# Designing a minibinder against a DUF5615 domain

The surface the binder covers on this DUF5615 domain-containing protein, from the Parcubacteria group, takes in a largely acidic helix, a strand rich in basic residues, and the loops beside them. The binder is a 90-residue miniprotein with a short N-terminal strand followed by helices.

Target sequence: MIAIIDEDLPRKLGGSLKKLGWGIKDVRDFGLGGKPDKEIISFAKECKAVLFSSDKDFANISKYPPKDYYGIVILDFPNEVSTDFIMEETERDLVKISPEDFKGNLIIIEPGKIRIRK

Starting binder: QEEREIELPPEEQIVLRMFLLIIRALKRIRELKKSGDSKFGEEFFEILEKQVELSEKLAKKLAKEFDLSDSDEFKFAEKEFEKLKKKLDQ

Here is the predicted structure of the unmutated complex.
Amino acid sequence: MIAIIDEDLPRKLGGSLKKLGWGIKDVRDFGLGGKPDKEIISFAKECKAVLFSSDKDFANISKYPPKDYYGIVILDFPNEVSTDFIMEETERDLVKISPEDFKGNLIIIEPGKIRIRK
Amino acid sequence: QEEREIELPPEEQIVLRMFLLIIRALKRIRELKKSGDSKFGEEFFEILEKQVELSEKLAKKLAKEFDLSDSDEFKFAEKEFEKLKKKLDQ
């Protein structure tokens, strides 16, 4: 599976996902830093990849219907938590999600909770 | 739209949420101190900091009562809180 890492997430998250077997494409390495959300998610669709972001605009199902994409994962953590907390919690949560649950779905990861919308 | 949830056990969620709230409160207190707003005297901050300390003690007592010492989520939440508490003292 391929993960697109949006610029609002720590680069180190890619390393954590690699340990889980993900291919990583960080938008900052593809000249997409600072681009509108539409361009970021279109890149993920073109790559047939799961988008990872903390931008809740991607959770707007009217704007970005999950069925049109290969998976949208929103990391919804308080600004006060560390990068290490985000990485460790995301890693633990991703192993609880079946690979089949990404495509066509919106997944919201919160502290202690995973929501999967189809 | 169908939605499915995967959650921590209720006991772990309670303690985790308490630590997250305390973390937010600590950061907020620090921001108010830095703002220099004359509306908030030294006594005001002393009361707030004491309330955070009491909330920390309660969260640790509940974690012990619920036998959460082996929970990875609790260990990371406690570690995160200790990092922020050290930063607040700087």

All structures and effects on binding here are computed by a structure prediction model, not measured. The starting design has no reliably modelled position on the target. Each trial makes one or more substitutions in the running best and is compared with it.

## Trial 1: E5V

E5V, in the binder's strand, scores above the starting design and becomes the running best. The binder now settles on the target, with V5 against target K113. Valine favors strand conformations and can rest on the aliphatic stem of a lysine, either of which may help.

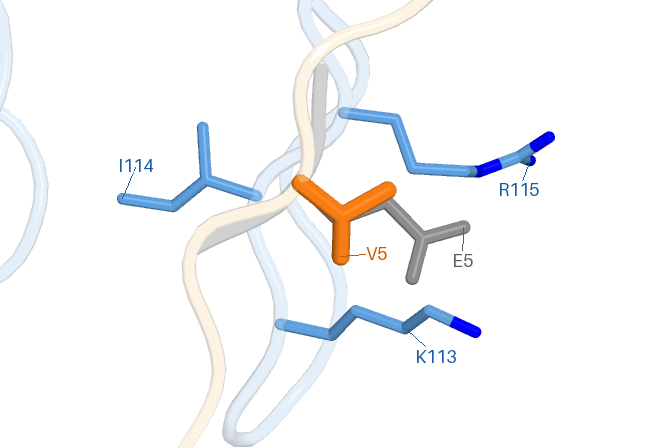
E5V with target K113, I114 and R115, showing the old side chain in gray, the new one in orange and target residues in blue. Only one of the repeated predictions is pictured each time, with dashes for its possible hydrogen bonds; the text follows the consensus of the predictions, so the two can differ.

## Trial 2: I23H

I23H, in the first helix, is predicted to weaken binding and is dropped. I23 only grazes target E80, yet with histidine the model cannot place the binder reliably. So light a contact hardly explains this; perhaps the polar ring disturbs the binder's own packing.

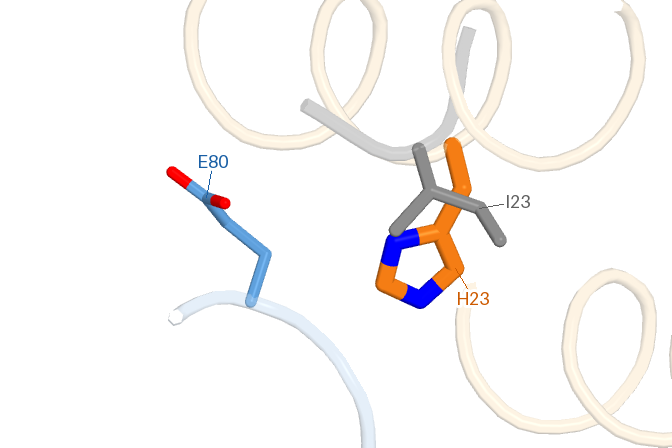
I23H beside target E80.

## Trial 3: E3V

With E3V, predicted affinity is essentially unchanged, and E3 stays. The glutamate lies on the strand against target R115 and R117, forming a salt bridge with the latter. Valine keeps only the packing on R117, so the charge pair looks dispensable, or is offset by valine's preference for strands.

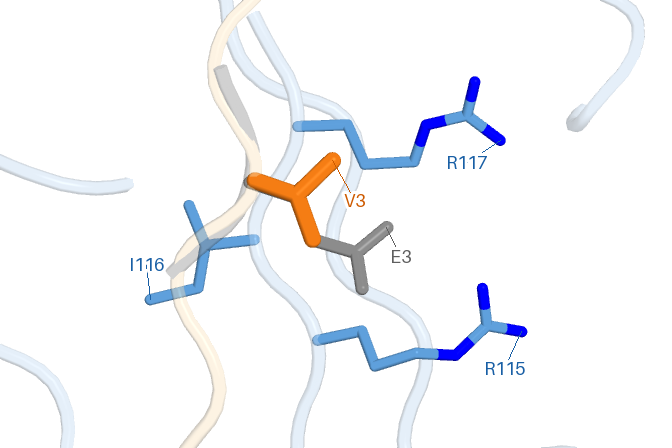
E3V with target R115, I116 and R117.

## Trial 4: E7D

E7D scores below the running best and is set aside. E7, on the strand, packs against target K113; with aspartate, no convincing complex forms in the model. The charge is the same, so the likely problem is the shorter reach or aspartate's poor fit to strands.

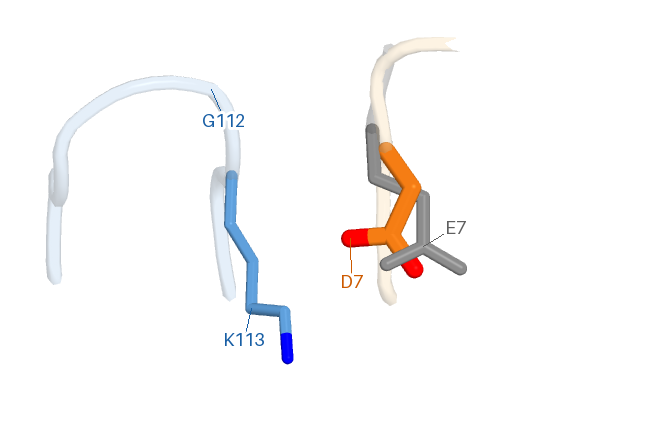
E7D next to target G112 and K113.

## Trial 5: R4V, K27S, K79R and E80D

With R4V, K27S, K79R and E80D together, the modelled interface improves, and all four are carried forward. On the strand, V4 keeps the backbone hydrogen bond to target I116 but gives up arginine's packing there and its salt bridge to target D101. In the first helix, S27 touches target E80 as the lysine did.

In the third helix, R79 forms a salt bridge with target E88, where K79 had no steady partner. Binder D80, like the glutamate before it, hydrogen-bonds to target S82, including its backbone, and packs on S82 and F85. The new bridge is a plausible source of the gain, but no substitution is tested alone.

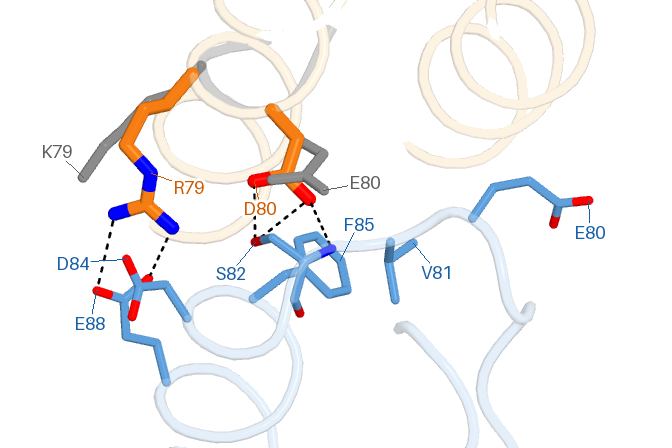
Binder E80D and K79R with target E80, V81, S82, D84, F85 and E88.

## Trial 6: F76I, R79Q and D80A

Predicted affinity decreases with F76I, R79Q and D80A, all in the third helix, and none is kept. I76 still meets target F85 and E88 but no longer reaches R92. Q79 merely brushes E88, and A80 keeps the F85 contact without the hydrogen bonds to S82. Losing these polar links could explain the drop, though the three effects cannot be separated.

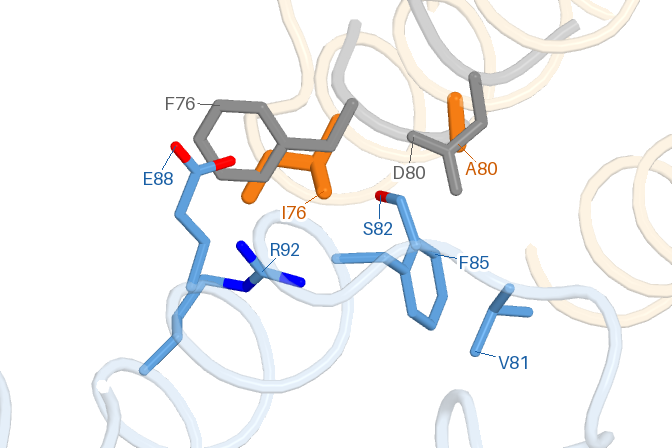
F76I and D80A with target V81, S82, F85, E88 and R92.

## Trial 7: L8I and D72P

L8I and D72P are together predicted to strengthen binding, giving a new running best. I8, just past the strand, keeps leucine's packing and backbone hydrogen bond with target G112. P72, in the third helix, rests on target R92 as the aspartate did, while binder E73 loses its packing on R92. The contacts do not explain the gain; both new residues restrict the backbone, which might steady the bound shape.

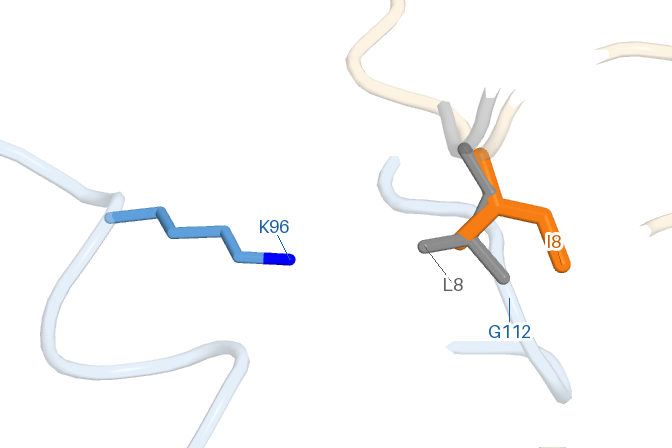
L8I with target K96 and G112.

## Trial 8: K83D

K83D scores level with the running best, so the lysine remains. K83, in the third helix, forms a salt bridge with target D84, whereas aspartate finds no steady partner. Since even reversing the charge makes little difference, this pair probably contributes little.

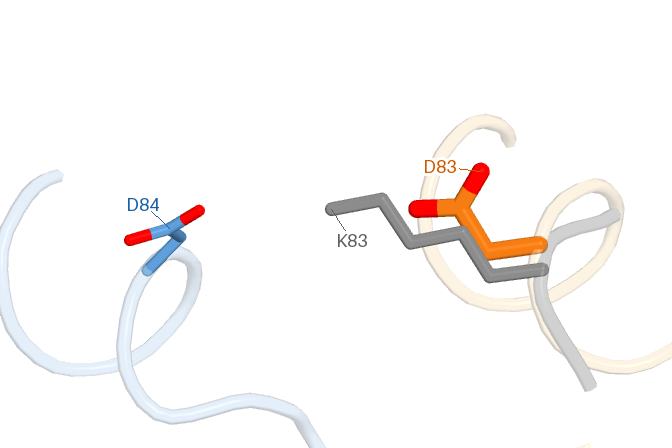
K83D near target D84.

## Trial 9: E7R

The modelled interface deteriorates sharply with E7R, which is discarded. Where glutamate lay against target K113, arginine leaves the binder without a dependable placement. A long cation may be repelled by the lysine, although aspartate's result shows that charge cannot be the whole story here.

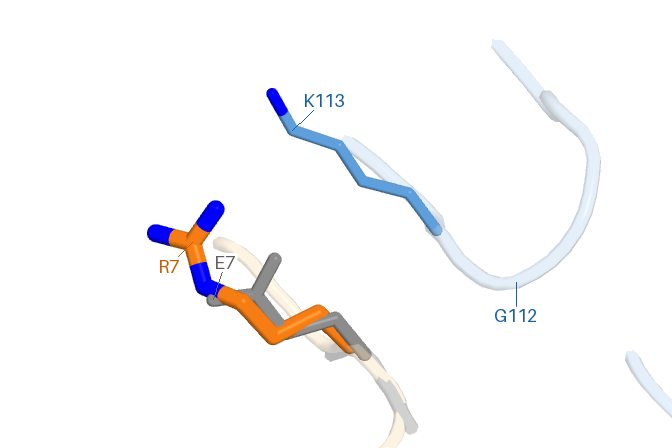
E7R next to target G112 and K113.

## Trial 10: I6L, E7Y and A77V

I6L, E7Y and A77V score far below the running best and are not retained. Beforehand, I6 packs on target I114 and hydrogen-bonds to its backbone, E7 lies against K113, and A77 in the third helix just touches target F85. Afterwards the binder's position is uncertain. The known sensitivity of position 7 makes tyrosine a suspect, but losing the β-branch at 6 or adding bulk at 77 could also matter.

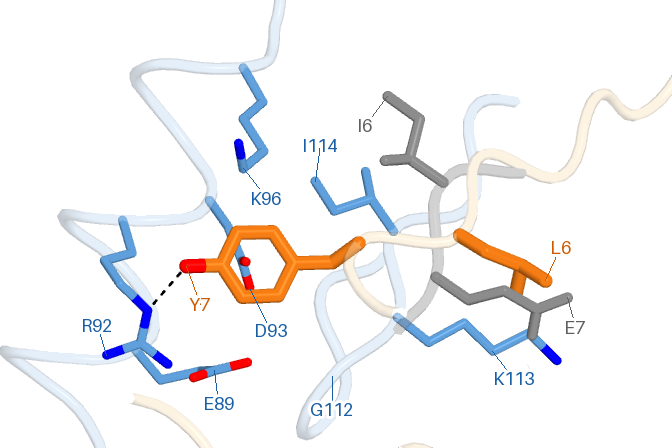
I6L and E7Y with target E89, R92, D93, K96, G112, K113 and I114.

## Trial 11: V5A

V5A lowers predicted affinity, so valine stays. Its packing against target K113 gives way to glancing contacts with K113, I114 and R115. With both alanine and the original glutamate scoring lower, this strand position appears to prefer a branched, nonpolar side chain.

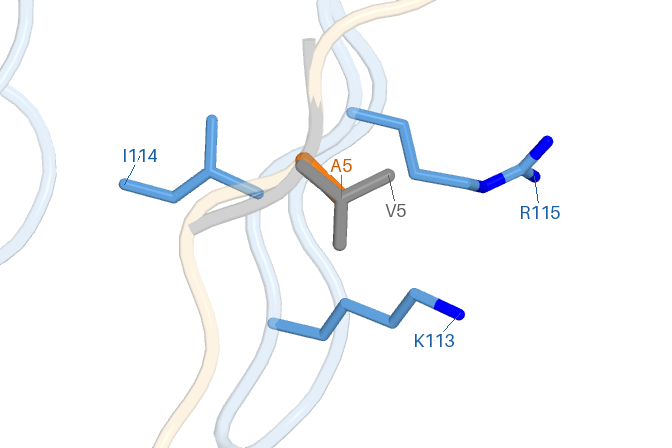
V5A with target K113, I114 and R115.

## Trial 12: I8Q

I8Q is predicted to weaken binding greatly and is dropped. Glutamine preserves both the backbone hydrogen bond and the packing with target G112, so the contacts offer no explanation. Leucine and isoleucine are both hydrophobic, and a polar amide may be costly to tuck into the same space.

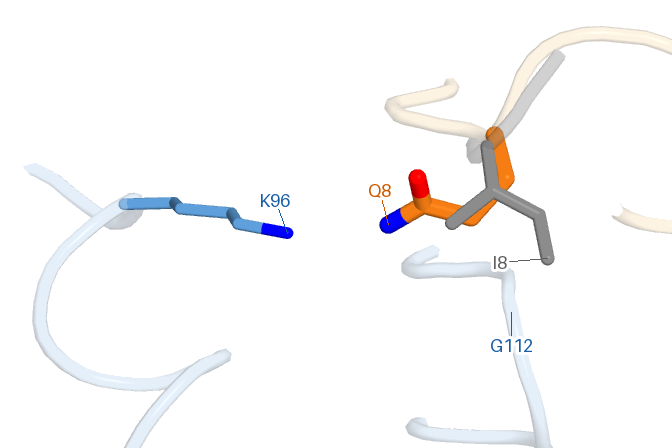
I8Q with target K96 and G112.

## Trial 13: F76G

Predicted affinity increases with F76G, which joins the running best. The phenylalanine in the third helix packs against target F85, E88 and R92, while glycine scarcely touches F85. Binder E73 regains its packing on R92 and no longer sits close to the like charge of target D93, and binder D80 loses its contact with F85.

Removing the ring may let the helix settle more comfortably against the target. This also makes the lost R92 contact of F76I a less likely cause of the drop in trial 6.

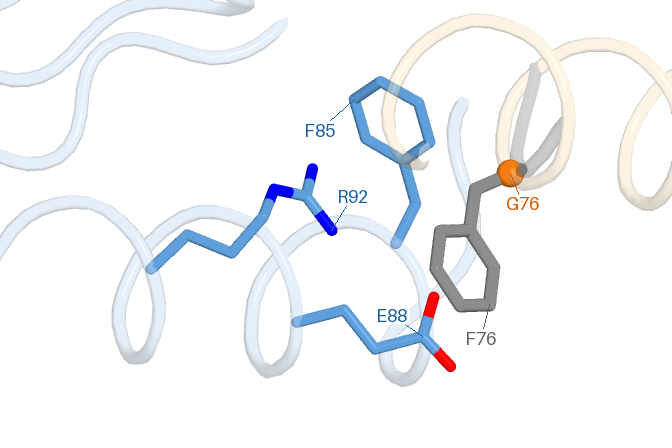
F76G with target F85, E88 and R92.

## Trial 14: E7Q

E7Q leaves predicted affinity about where it was, and glutamate is retained. Glutamine packs on target K113 in the same way; elsewhere, binder K83 loses its bridge to target D84. Set against aspartate and arginine, this suggests that glutamate's length and shape matter more than its negative charge.

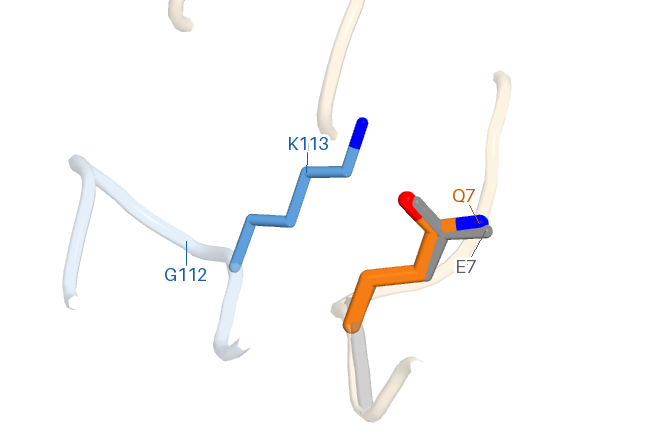
E7Q next to target G112 and K113.

## Trial 15: E2D, L20Q and R24N

With E2D, L20Q and R24N, the modelled interface deteriorates badly, and the set is abandoned. In the running best, E2 makes a backbone hydrogen bond to target K118. In the first helix, L20 packs on target P111 and R24 forms a salt bridge with target E80. The variant cannot be docked with confidence. Putting a polar residue against the proline is a plausible cause, but it is not isolated.

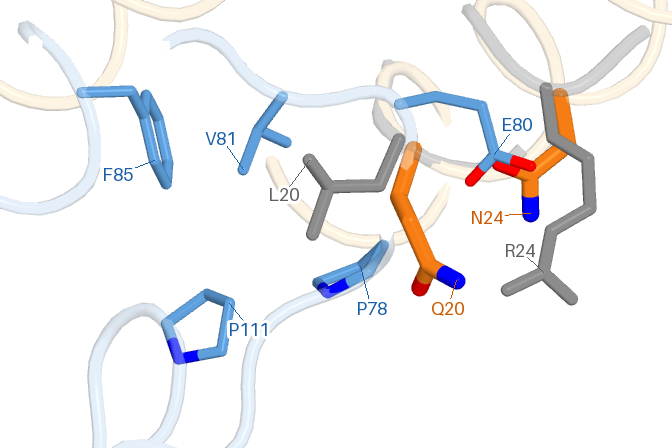
L20Q and R24N, with the variant laid onto the earlier design's pose, beside target P78, E80, V81, F85 and P111.

## Trial 16: E7N, E73Q, R79E and D80G

E7N, E73Q, R79E and D80G score far below the running best and go no further. The original residues supply packing on target K113 (E7), salt bridges to target R92 (E73) and E88 (R79), and hydrogen bonds to target S82 (D80). The variant has no well-defined binding mode. E79 would face a like charge, glycine has no side chain to offer S82, and asparagine is as short as aspartate, so several causes are possible.

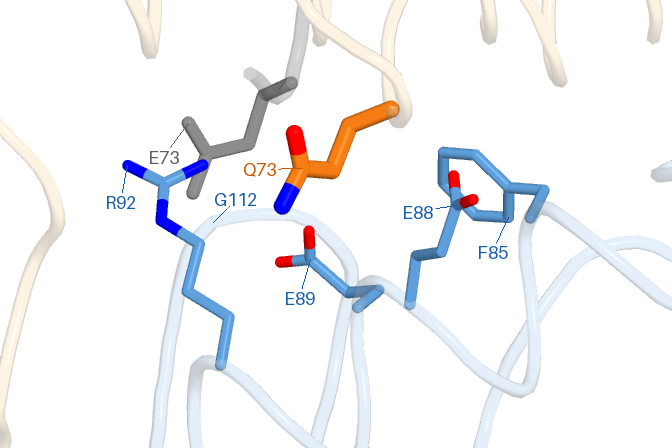
E73Q with target F85, E88, E89, R92 and G112.

## Trial 17: E2N, R24K and F74L

The combination of E2N, R24K and F74L is predicted to strengthen binding and is adopted. N2 keeps the backbone hydrogen bond to target K118. K24 still packs on target E80 but lacks arginine's salt bridge, and position 74 in the third helix has no steady target contact before or after. These contacts do not account for the gain, though they suggest the bridge to E80 is not required.

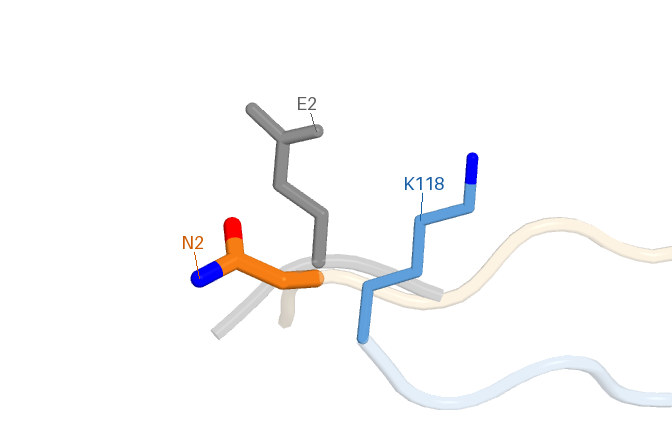
E2N beside target K118.

## Trial 18: L16Q

L16Q, in the first helix, scores below the running best, and leucine stays. Both side chains pack on target P111. In the variant, binder E7 gains a salt bridge to target K113 and L20 reaches target F85, while S27 loses touch with target E80. The added contacts do not compensate, probably because the nonpolar proline ring is better matched by leucine than by an amide.

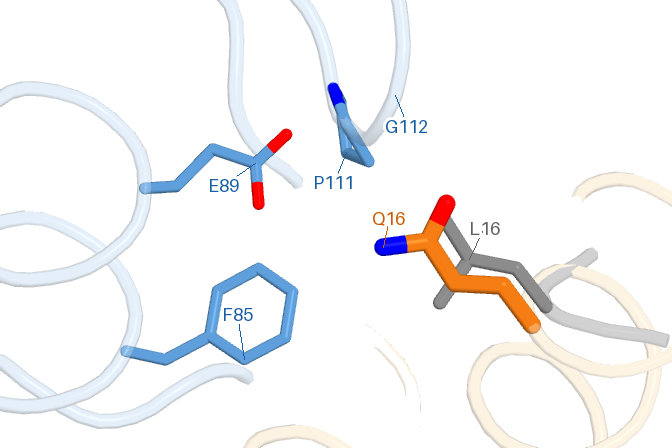
L16Q with target F85, E89, P111 and G112.

## What this target wants from a binder

The best design overall comes from trial 17. It scores far above the start and has a confidently modelled interface.

Final binder: QNEVVIEIPPEEQIVLRMFLLIIKALSRIRELKKSGDSKFGEEFFEILEKQVELSEKLAKKLAKEFDLSDSPELKGAERDFEKLKKKLDQ

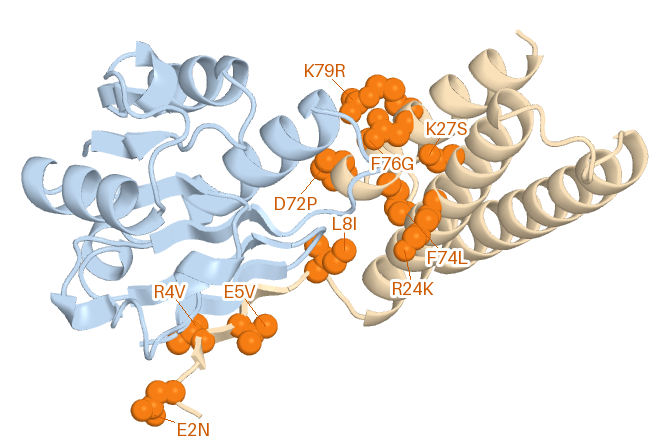
The final complex, with the target in pale blue, the binder in pale orange and side chains that differ from the start as orange spheres.

The predictions favor a binder that pairs with the target's strand, through backbone hydrogen bonds from binder positions 2, 4, 6 and 8 to target K118, I116, I114 and G112. Along this stretch they prefer valine at 5, a hydrophobic residue at 8, and glutamate or glutamine at 7. The best design also has V4 and I6, though neither is tested alone.

In the first helix, the model favors nonpolar residues: leucine at 16 against target P111, probably also at 20, and isoleucine at 23 near target E80. In the third helix, it prefers glycine to phenylalanine at 76. Polar links from binder E73, R79 and D80 to target R92, E88 and S82 complete the interface, although the evidence for them comes from combined substitutions.

The predictions argue against shortening the side chain at 7 or placing arginine there, trimming 5 to alanine, and making 8, 16 or 23 polar. Salt bridges from positions 3 and 83 appear optional, and extra contacts do not by themselves raise predicted affinity.